# Mutating a nanobody against an Xcc1710-like protein

The target is an Xcc1710-like domain-containing protein from Hyphomicrobium sp.: MSPEVARYPYETAITAYGNGGFRFAEMSHRGSIICVPNGVYAWTATSAEALGEKDIDFILSRLDPPITVLLGTGEKQLWPSAEVYSAFAKAGVGLEPMSTGAAARTYNILIAEKRTIAAALIAVP

The starting nanobody, numbered sequentially like the target: QVQLVESGGGLVQAGGSLRLSCAASGADFSRFEITWFRQAPGKEREFVAAVGAGSPGTTYLPSVKGRFTISRDNAKNTVYLQMSSLKPEDTAVYYCGGSLVLDISTGKLRPYWGQGTQVTVSS

Predicted structure:
């Protein structure tokens, strides 16, 4: 499946996570995802510690700033590198790291309140 | 209404120290990450340091690591940036804030940023 084609072409809540994937829009997806106002996209990242320029470009290219990205970093909250923080700041995009579960729950709350928000969620077992 | 106020800037000679404060009213700083950025004239905003709610709690721009320390006092709803061994290239307006800050009166999470405090390091 091409990462440039959305798995679901609309904003939607994350209804389940675990077993290396996510459920949304009555679908199951294996792997990490990016949730943006224009849809849900497959994302190849597997570790918050290994996020690099390719991941930064992938996320930022799907956003229209100003917006905040909830970064689901896996089972536990981790902090991305200063490079990631700097790139997001330069793009006018907020960054809020937290565990993947917290990010999914916070994302669902904010979209239900009609807030413009994004999430980049690393899958967990 | 949420207000974030930076203070503690000023003029200092190279090698000197300053402590910046970022105090919030109408907001709860304790739940999410708080960040310092800086912006020099004619340059883009640059990440300096972040302090999270959990452990390990801090991330730094490499050029300030070891010289700057970010800390949080949740009882005072205040975040600090202790700056040591200051260099002329640290000259900038320093801003504090966060992408998710709880507005106590509405219960909503919103981005809030302060007005900035000037730091000038003379050689």
């Amino acid at each position: 499946m091409s990462p440039e084609v959305a798995r679901y072409p609309y904003e939607t809540a994350i209804t389940a996570y675990g077993n290396g994937g996510f459920r949304f829009a009555e679908m199951s997806h294996r792997g990490s995802i990016i949730c943006v106002p224009n849809g849900v996209y497959a994302w190849t990242a597997t570790s918050a510690e290994a996020l690099g320029e390719k991941d930064i470009d992938f996320i930022l290219s799907r956003l229209d700033p100003p917006i905040t990205v909830l970064l689901g970093t896996g089972e536990k909250q981790l902090w991305p590198s200063a490079e990631v923080y700097s790139a997001f700041a330069k793009a006018g995009v907020g960054l809020e790291p937290m565990s993947t579960g917290a990010a999914a729950r916070t994302y669902n709350i904010l979209i239900a309140e009609k807030r413009t928000i994004a999430a980049a969620l690393i899958a967990v077992p | 209404q949420v207000q974030l106020v930076e203070s503690g800037g000023g003029l200092v000679q190279a090698g000197g120290s300053l402590r910046l404060s970022c105090a919030a009213s109408g907001a709860d700083f304790s739940r999410f990450e708080i960040t310092w950025f800086r912006q020099a004239p004619g340059k883009e905003r640059e990440f300096v340091a972040a302090v999270g709610a959990g452990s390990p709690g801090t991330t730094y721009l490499p050029s300030v690591k070891g010289r700057f320390t970010i800390s949080r006092d949740n009882a005072k709803n205040t975040v600090y940036l202790q700056m040591s061994s200051l260099k002329p290239e640290d000259t900038a307006v320093y801003y504090c804030g966060g992408s998710l800050v709880l507005d106590i009166s509405t219960g909503k999470l919103r981005p809030y940023w302060g007005q900035g405090t000037q730091v000038t390091v003379s050689s």

All structures and binding effects here are predicted by computer, not measured in a lab.

## 1. Gly54Ala, Gly57Ser and Leu109Arg

The starting design, our first reference, has no reliable pose, so these residues have no known contacts. Is it true that mutating them would impair recognition? True, recognition is predicted to worsen. The variant also lacks a reliable pose, leaving the result uncertain and unexplained.

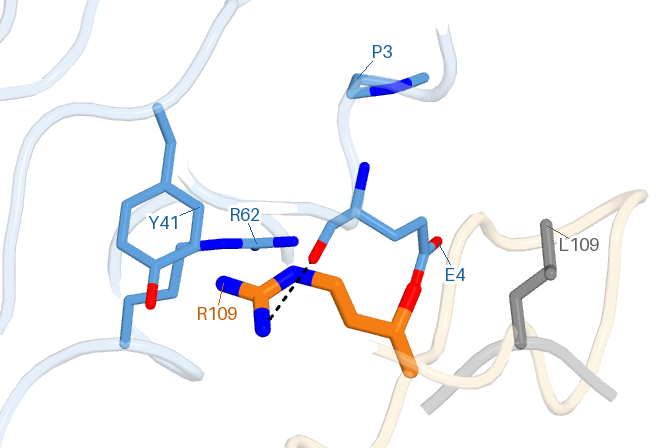
Leu109Arg with target Tyr41 and Arg62; close-ups show old side chains in gray, new ones in orange and the target in blue. Only one of the repeated predictions is pictured each time, with dashes for its possible hydrogen bonds; the discussion ignores those that don't recur across predictions.

## 2. Glu33Asn and Lys108Arg

Glu33 in CDR1 and Lys108 in CDR3 likewise have no assignable contacts. Do these mutations hurt or help? They help greatly in the prediction, and this variant becomes the reference.

A defined pose appears. Asn33 packs against target Trp79 and Glu96, hydrogen-bonding to the latter through its backbone. Arg108 packs on target Thr116 and hydrogen-bonds to the backbone of Asp64 and Pro66. Removing a negative charge near Glu96 may help, as may arginine's extra donors.

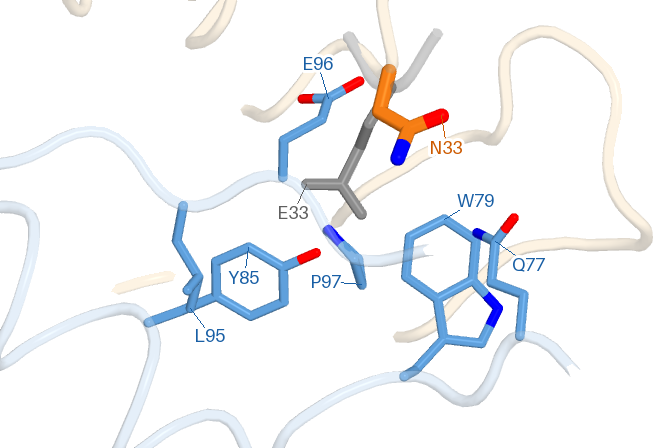
Glu33Asn with target Trp79, Glu96 and Pro97.

## 3. Asn33Asp and Thr35Val

Asn33 lies against target Trp79 and Glu96, while Thr35 grazes Tyr85. With these mutations, would binding get stronger? No, it is predicted to weaken sharply, with no dependable pose. Repulsion between Asp33 and target Glu96 is plausible, though Val35 may contribute.

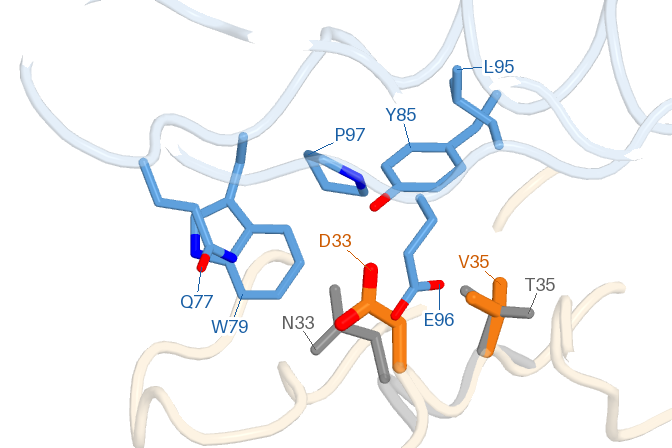
Asn33Asp and Thr35Val with target Trp79, Tyr85 and Glu96.

## 4. Ile34Met, Gly52Ser and Arg110Ile

Ile34 has no steady contact, and Gly52 in CDR2 brushes target Trp79. Arg110 packs on target Pro66, its backbone bonding to Thr68. What is the expected outcome? Probably improved binding, making this the new reference.

Ser52 now packs on target Trp79, and Asn33 gains a hydrogen bond to the Pro97 backbone. Ile110 keeps the Pro66 contact without the Thr68 bond, and Met34 stays uninvolved. Fuller packing around Trp79 may explain the gain, but no mutation is isolated.

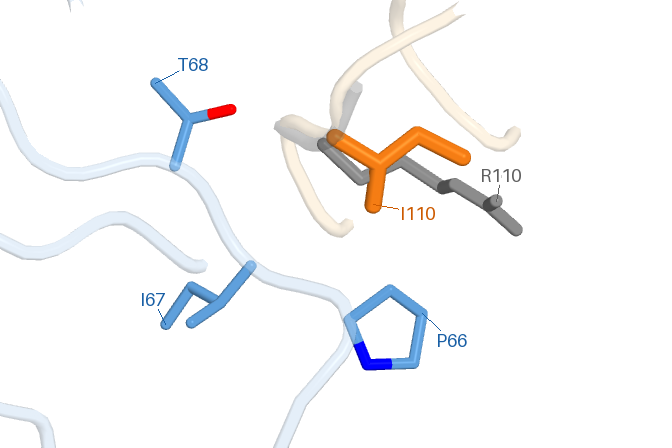
Arg110Ile with target Pro66, Ile67 and Thr68.

## 5. Asn33Tyr, Pro56Met and Arg108Trp

Asn33 hydrogen-bonds to target Gln77, Glu96 and Pro97, and Arg108 to the Asp64 and Pro66 backbone. Pro56 has no lasting contact. What affinity change is expected? A large predicted decrease, and the pose becomes unreliable. Aromatic rings probably cannot reproduce these two polar networks.

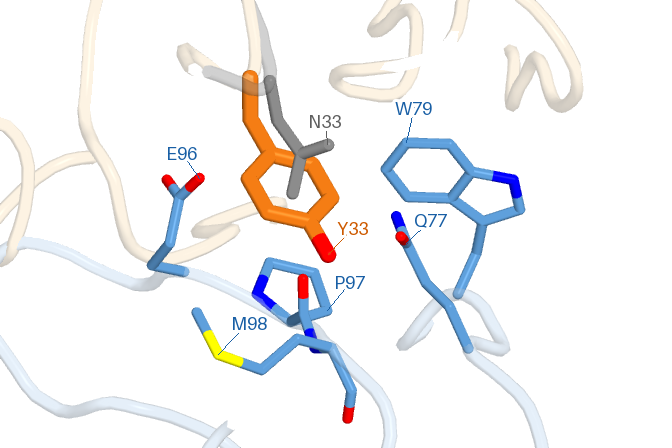
Asn33Tyr with target Gln77, Trp79 and Glu96.

## 6. Ser99Ala, Leu109Tyr and Pro111Ser

In CDR3, Ser99 hydrogen-bonds to target Thr68 and Leu95, and Pro111 rests on Val93 and Gly94. Leu109 pairs its backbone with target Thr68 and Thr116 while packing against Leu110, Arg115 and Ile117. Do these mutations damage binding? They do; predicted binding suffers badly and no clear pose remains. Tyrosine may crowd the leucine's site, while losing proline may loosen the loop.

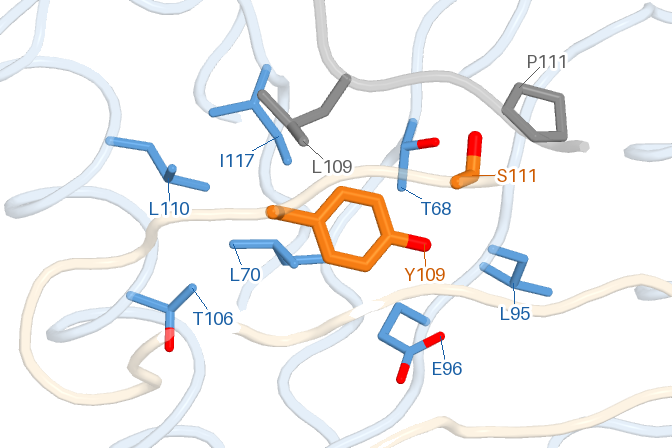
Leu109Tyr and Pro111Ser with target Thr68, Leu110 and Ile117.

## 7. Ser99Arg, Ile110Val and Pro111Tyr

Ser99 and Pro111 sit on the target strand around Gly94, and Ile110 touches Pro66. Would recognition be impaired? Yes, severely, according to the model.

Val110 retains target Pro66, Tyr111 packs along Gly94 to Glu96 and adds hydrogen bonds, and Arg108 gains a salt bridge with Asp64. However, Arg99 makes no steady contact and Leu100 leaves target Glu96. The new contacts apparently fail to compensate.

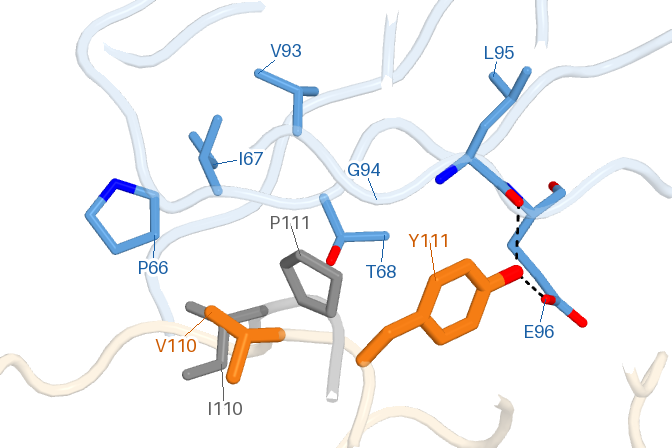
Pro111Tyr and Ile110Val with target Pro66, Gly94 and Glu96.

## 8. Phe32Glu, Leu100Val and Ile110Ala

Phe32 skims target Glu96, Leu100 packs against it, and Ile110 meets Pro66. Do these mutations hurt or help? Neither: predicted binding is about the same, and the reference stays.

All three contacts persist. Ala110 adds a backbone bond to target Thr68, and Pro111 reaches Gly92. Positions 100 and 110 seem to need little bulk, and Glu32 may be too peripheral for its charge to matter.

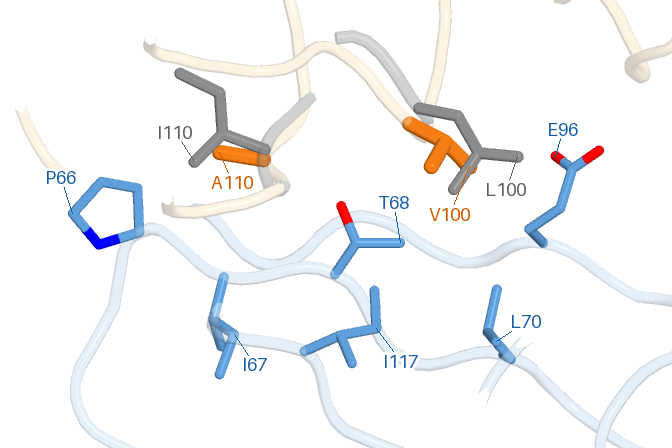
Leu100Val and Ile110Ala with target Pro66, Thr68 and Glu96.

## 9. Ala50Trp and Thr59Leu

Both original CDR2 residues pack on target Trp79. Would these replacements strengthen binding? No, the model has it weakening greatly, without a trustworthy pose. The target's large indole ring probably needs the room that small side chains leave.

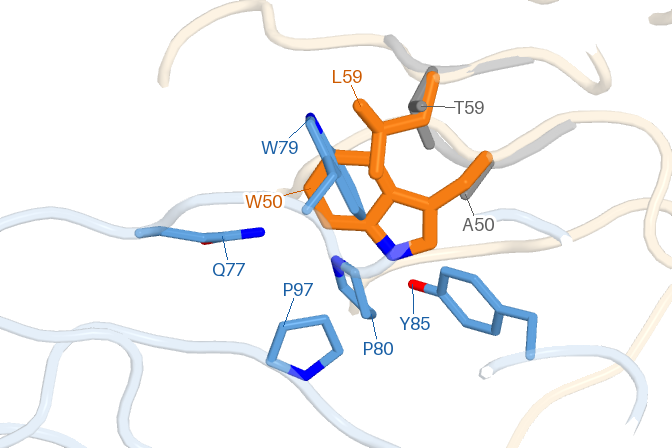
Thr59Leu and Ala50Trp with target Trp79, Pro80 and Tyr85.

## 10. Ser99Tyr and Leu102Tyr

Ser99 packs on target Gly94 and bonds to the Leu95 backbone, while Leu102 leans on Arg115. What outcome should we expect? Probably much diminished binding, with no settled pose. A rigid ring may fit poorly where serine approaches the target's backbone, though this variant alone cannot separate the two mutations.

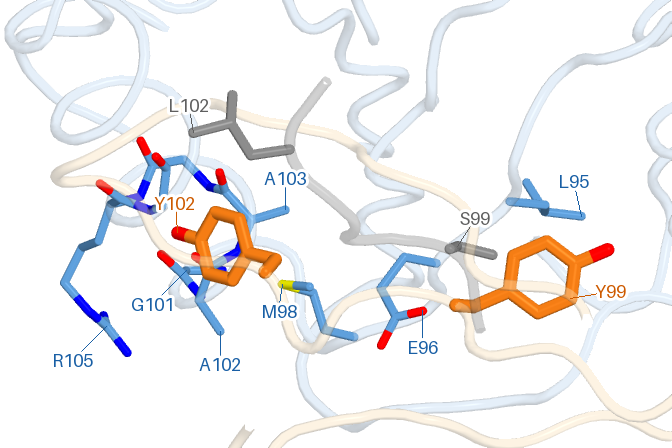
Ser99Tyr and Leu102Tyr with target Leu95, Glu96 and Met98.

## 11. Thr59Pro, Leu109His and Pro111Glu

Thr59 touches target Trp79, Leu109 nestles against Leu110 and Ile117, and Pro111 covers Val93 and Gly94. How is affinity expected to change? It falls steeply in the prediction, and the pose is lost. Polar side chains likely suit these nonpolar patches poorly, and proline may distort the binder's strand at 59.

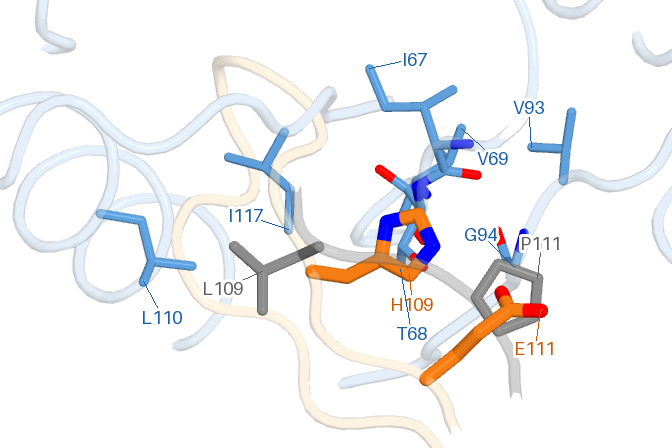
Leu109His and Pro111Glu with target Val93, Leu110 and Ile117.

## 12. Ser99Arg and Ile110Tyr

Ser99 links target Thr68 and Leu95, and Ile110 packs on Pro66. Is this pair damaging? It is; computed binding suffers heavily.

The pose shifts. Arg99 keeps the Leu95 bond and forms a salt bridge with target Glu96, but Asn33 loses its hold on that glutamate. Tyr110 only grazes target Tyr85, while Thr59 picks up Pro80 through Ala82. The salt bridge seems a poor trade for the original arrangement.

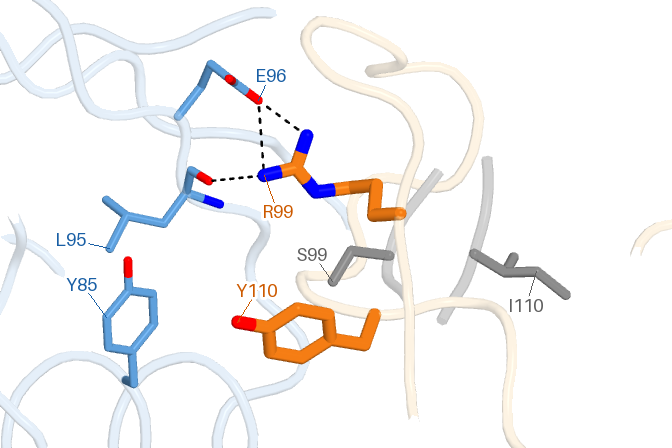
Ser99Arg and Ile110Tyr with target Tyr85, Leu95 and Glu96.

## 13. Gly57Ile, Gly107His and Leu109Asp

Gly57 lightly touches target Trp79. Gly107 and Leu109 both pair backbone to backbone with target Thr116. Is it true that recognition would be impaired? True, the predicted loss is large, with no credible pose. Aspartate puts a charge on a hydrophobic patch, and replacing the glycines may strain their loops.

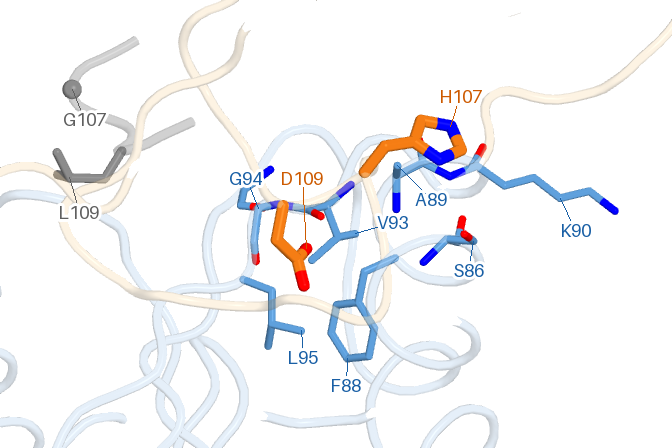
Leu109Asp and Gly107His with target Ile67, Phe88 and Val93.

## 14. Thr35Arg, Ser99Tyr and Leu109Ile

Thr35 just reaches target Tyr85, Ser99 lies on Gly94, and Leu109 packs against Leu110, Arg115 and Ile117. Does this combination hurt or help? It hurts predicted binding greatly and leaves the pose unresolved. With two bulky additions alongside, the conservative change to isoleucine cannot be judged separately.

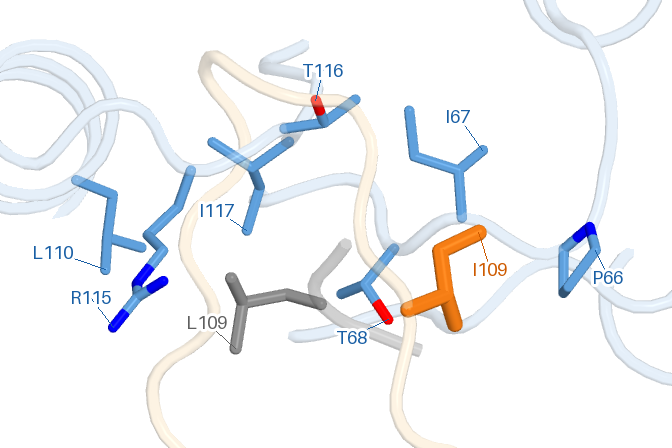
Leu109Ile with target Leu110, Arg115 and Ile117.

## 15. Ser99Leu and Leu102Tyr

Ser99 bonds to target Thr68 and Leu95, and Leu102 packs on Arg115. Would this variant bind more strongly? No, modelled binding stays about the same, so the reference is kept.

Tyr102 retains the contact with target Arg115. Leu99 has no steady partner and Asn33 loses target Glu96, so the contacts do not explain the even result. Variant 10 differs only at 99, which points to Tyr99 as the problem there and shows that Ser99's bonds can be dispensable.

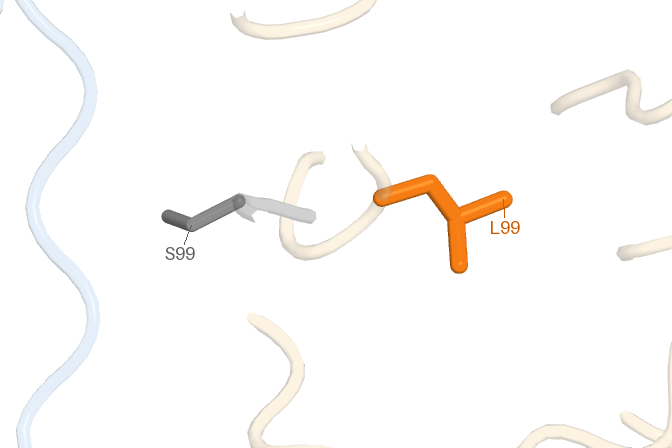
Ser99Leu, with no target residue near enough to draw.

## 16. Asn33Ser, Ser99Trp and Leu100Tyr

Asn33 engages target Gln77, Trp79, Glu96 and Pro97. Ser99 contacts target Thr68, Gly94 and Leu95, and Leu100 rests on Glu96. What is the expected result? Probably far weaker binding.

Ser33 keeps only hydrogen bonds to target Glu96, Trp99 loses the Leu95 bond, and Tyr100 moves to Thr68. Serine seems too short for asparagine's network, and two neighboring aromatics may crowd the loop.

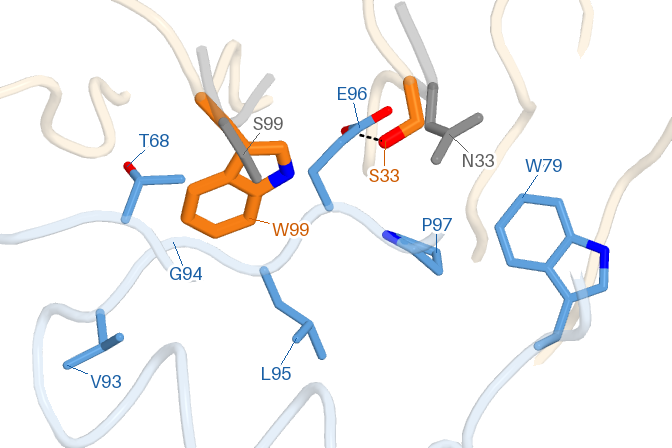
Ser99Trp and Asn33Ser with target Thr68, Trp79 and Glu96.

## 17. Ala50Met, Gly57Ser and Leu109Met

Ala50 packs on target Trp79 and Gly57 brushes it, while Leu109 sits against Leu110 and Ile117. What change in affinity is expected? A large predicted decrease, without a reliable pose. Methionine may overfill the space beside Trp79 or fit the leucine's site less snugly.

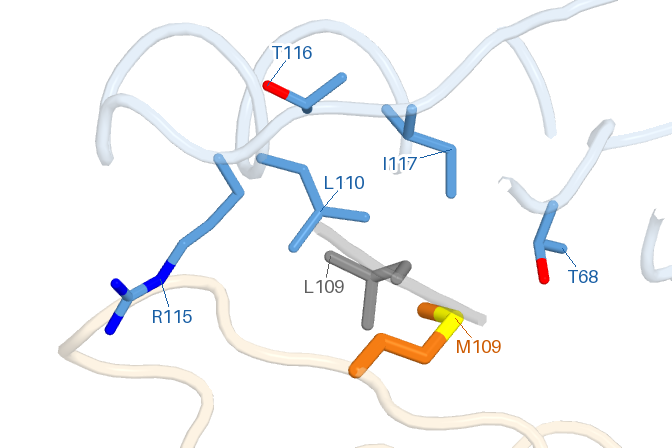
Leu109Met with target Thr68, Leu110 and Ile117.

## What this target wants

Variant 4 is the best design, with a confidently modelled interface and far better predicted binding than the start. It carries Glu33Asn, Ile34Met, Gly52Ser, Lys108Arg and Arg110Ile: QVQLVESGGGLVQAGGSLRLSCAASGADFSRFNMTWFRQAPGKEREFVAAVSAGSPGTTYLPSVKGRFTISRDNAKNTVYLQMSSLKPEDTAVYYCGGSLVLDISTGRLIPYWGQGTQVTVSS

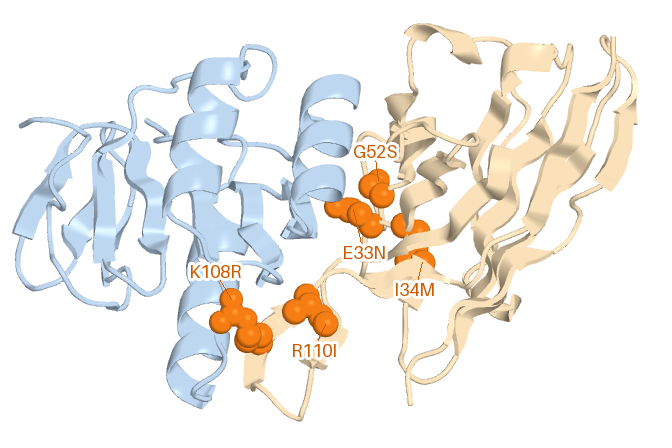
The final complex, with the target pale blue, the binder pale orange and mutated side chains as orange spheres.

The predictions favor a CDR3 whose backbone pairs with target Thr68 and Thr116 through Gly107 and Leu109. Around that pairing they favor arginine at 108 to donate hydrogen bonds, leucine at 109 for hydrophobic packing and proline at 111 over target Val93 and Gly94.

They also favor a neutral amide at binder position 33, beside target Glu96, and small side chains at 50, 52 and 59 around Trp79. Framework residues Phe37, Glu44, Phe47 and Trp113, never varied, cover the target helix from Ala82 to Lys90.

Smaller nonpolar residues appear acceptable at binder positions 100 and 110, as does tyrosine at 102 when paired with leucine at 99. The predictions disfavor acids or aromatics at 33, bulk at 50, arginine or aromatics at 99, and replacing Leu109, although most of this evidence comes from combined mutations.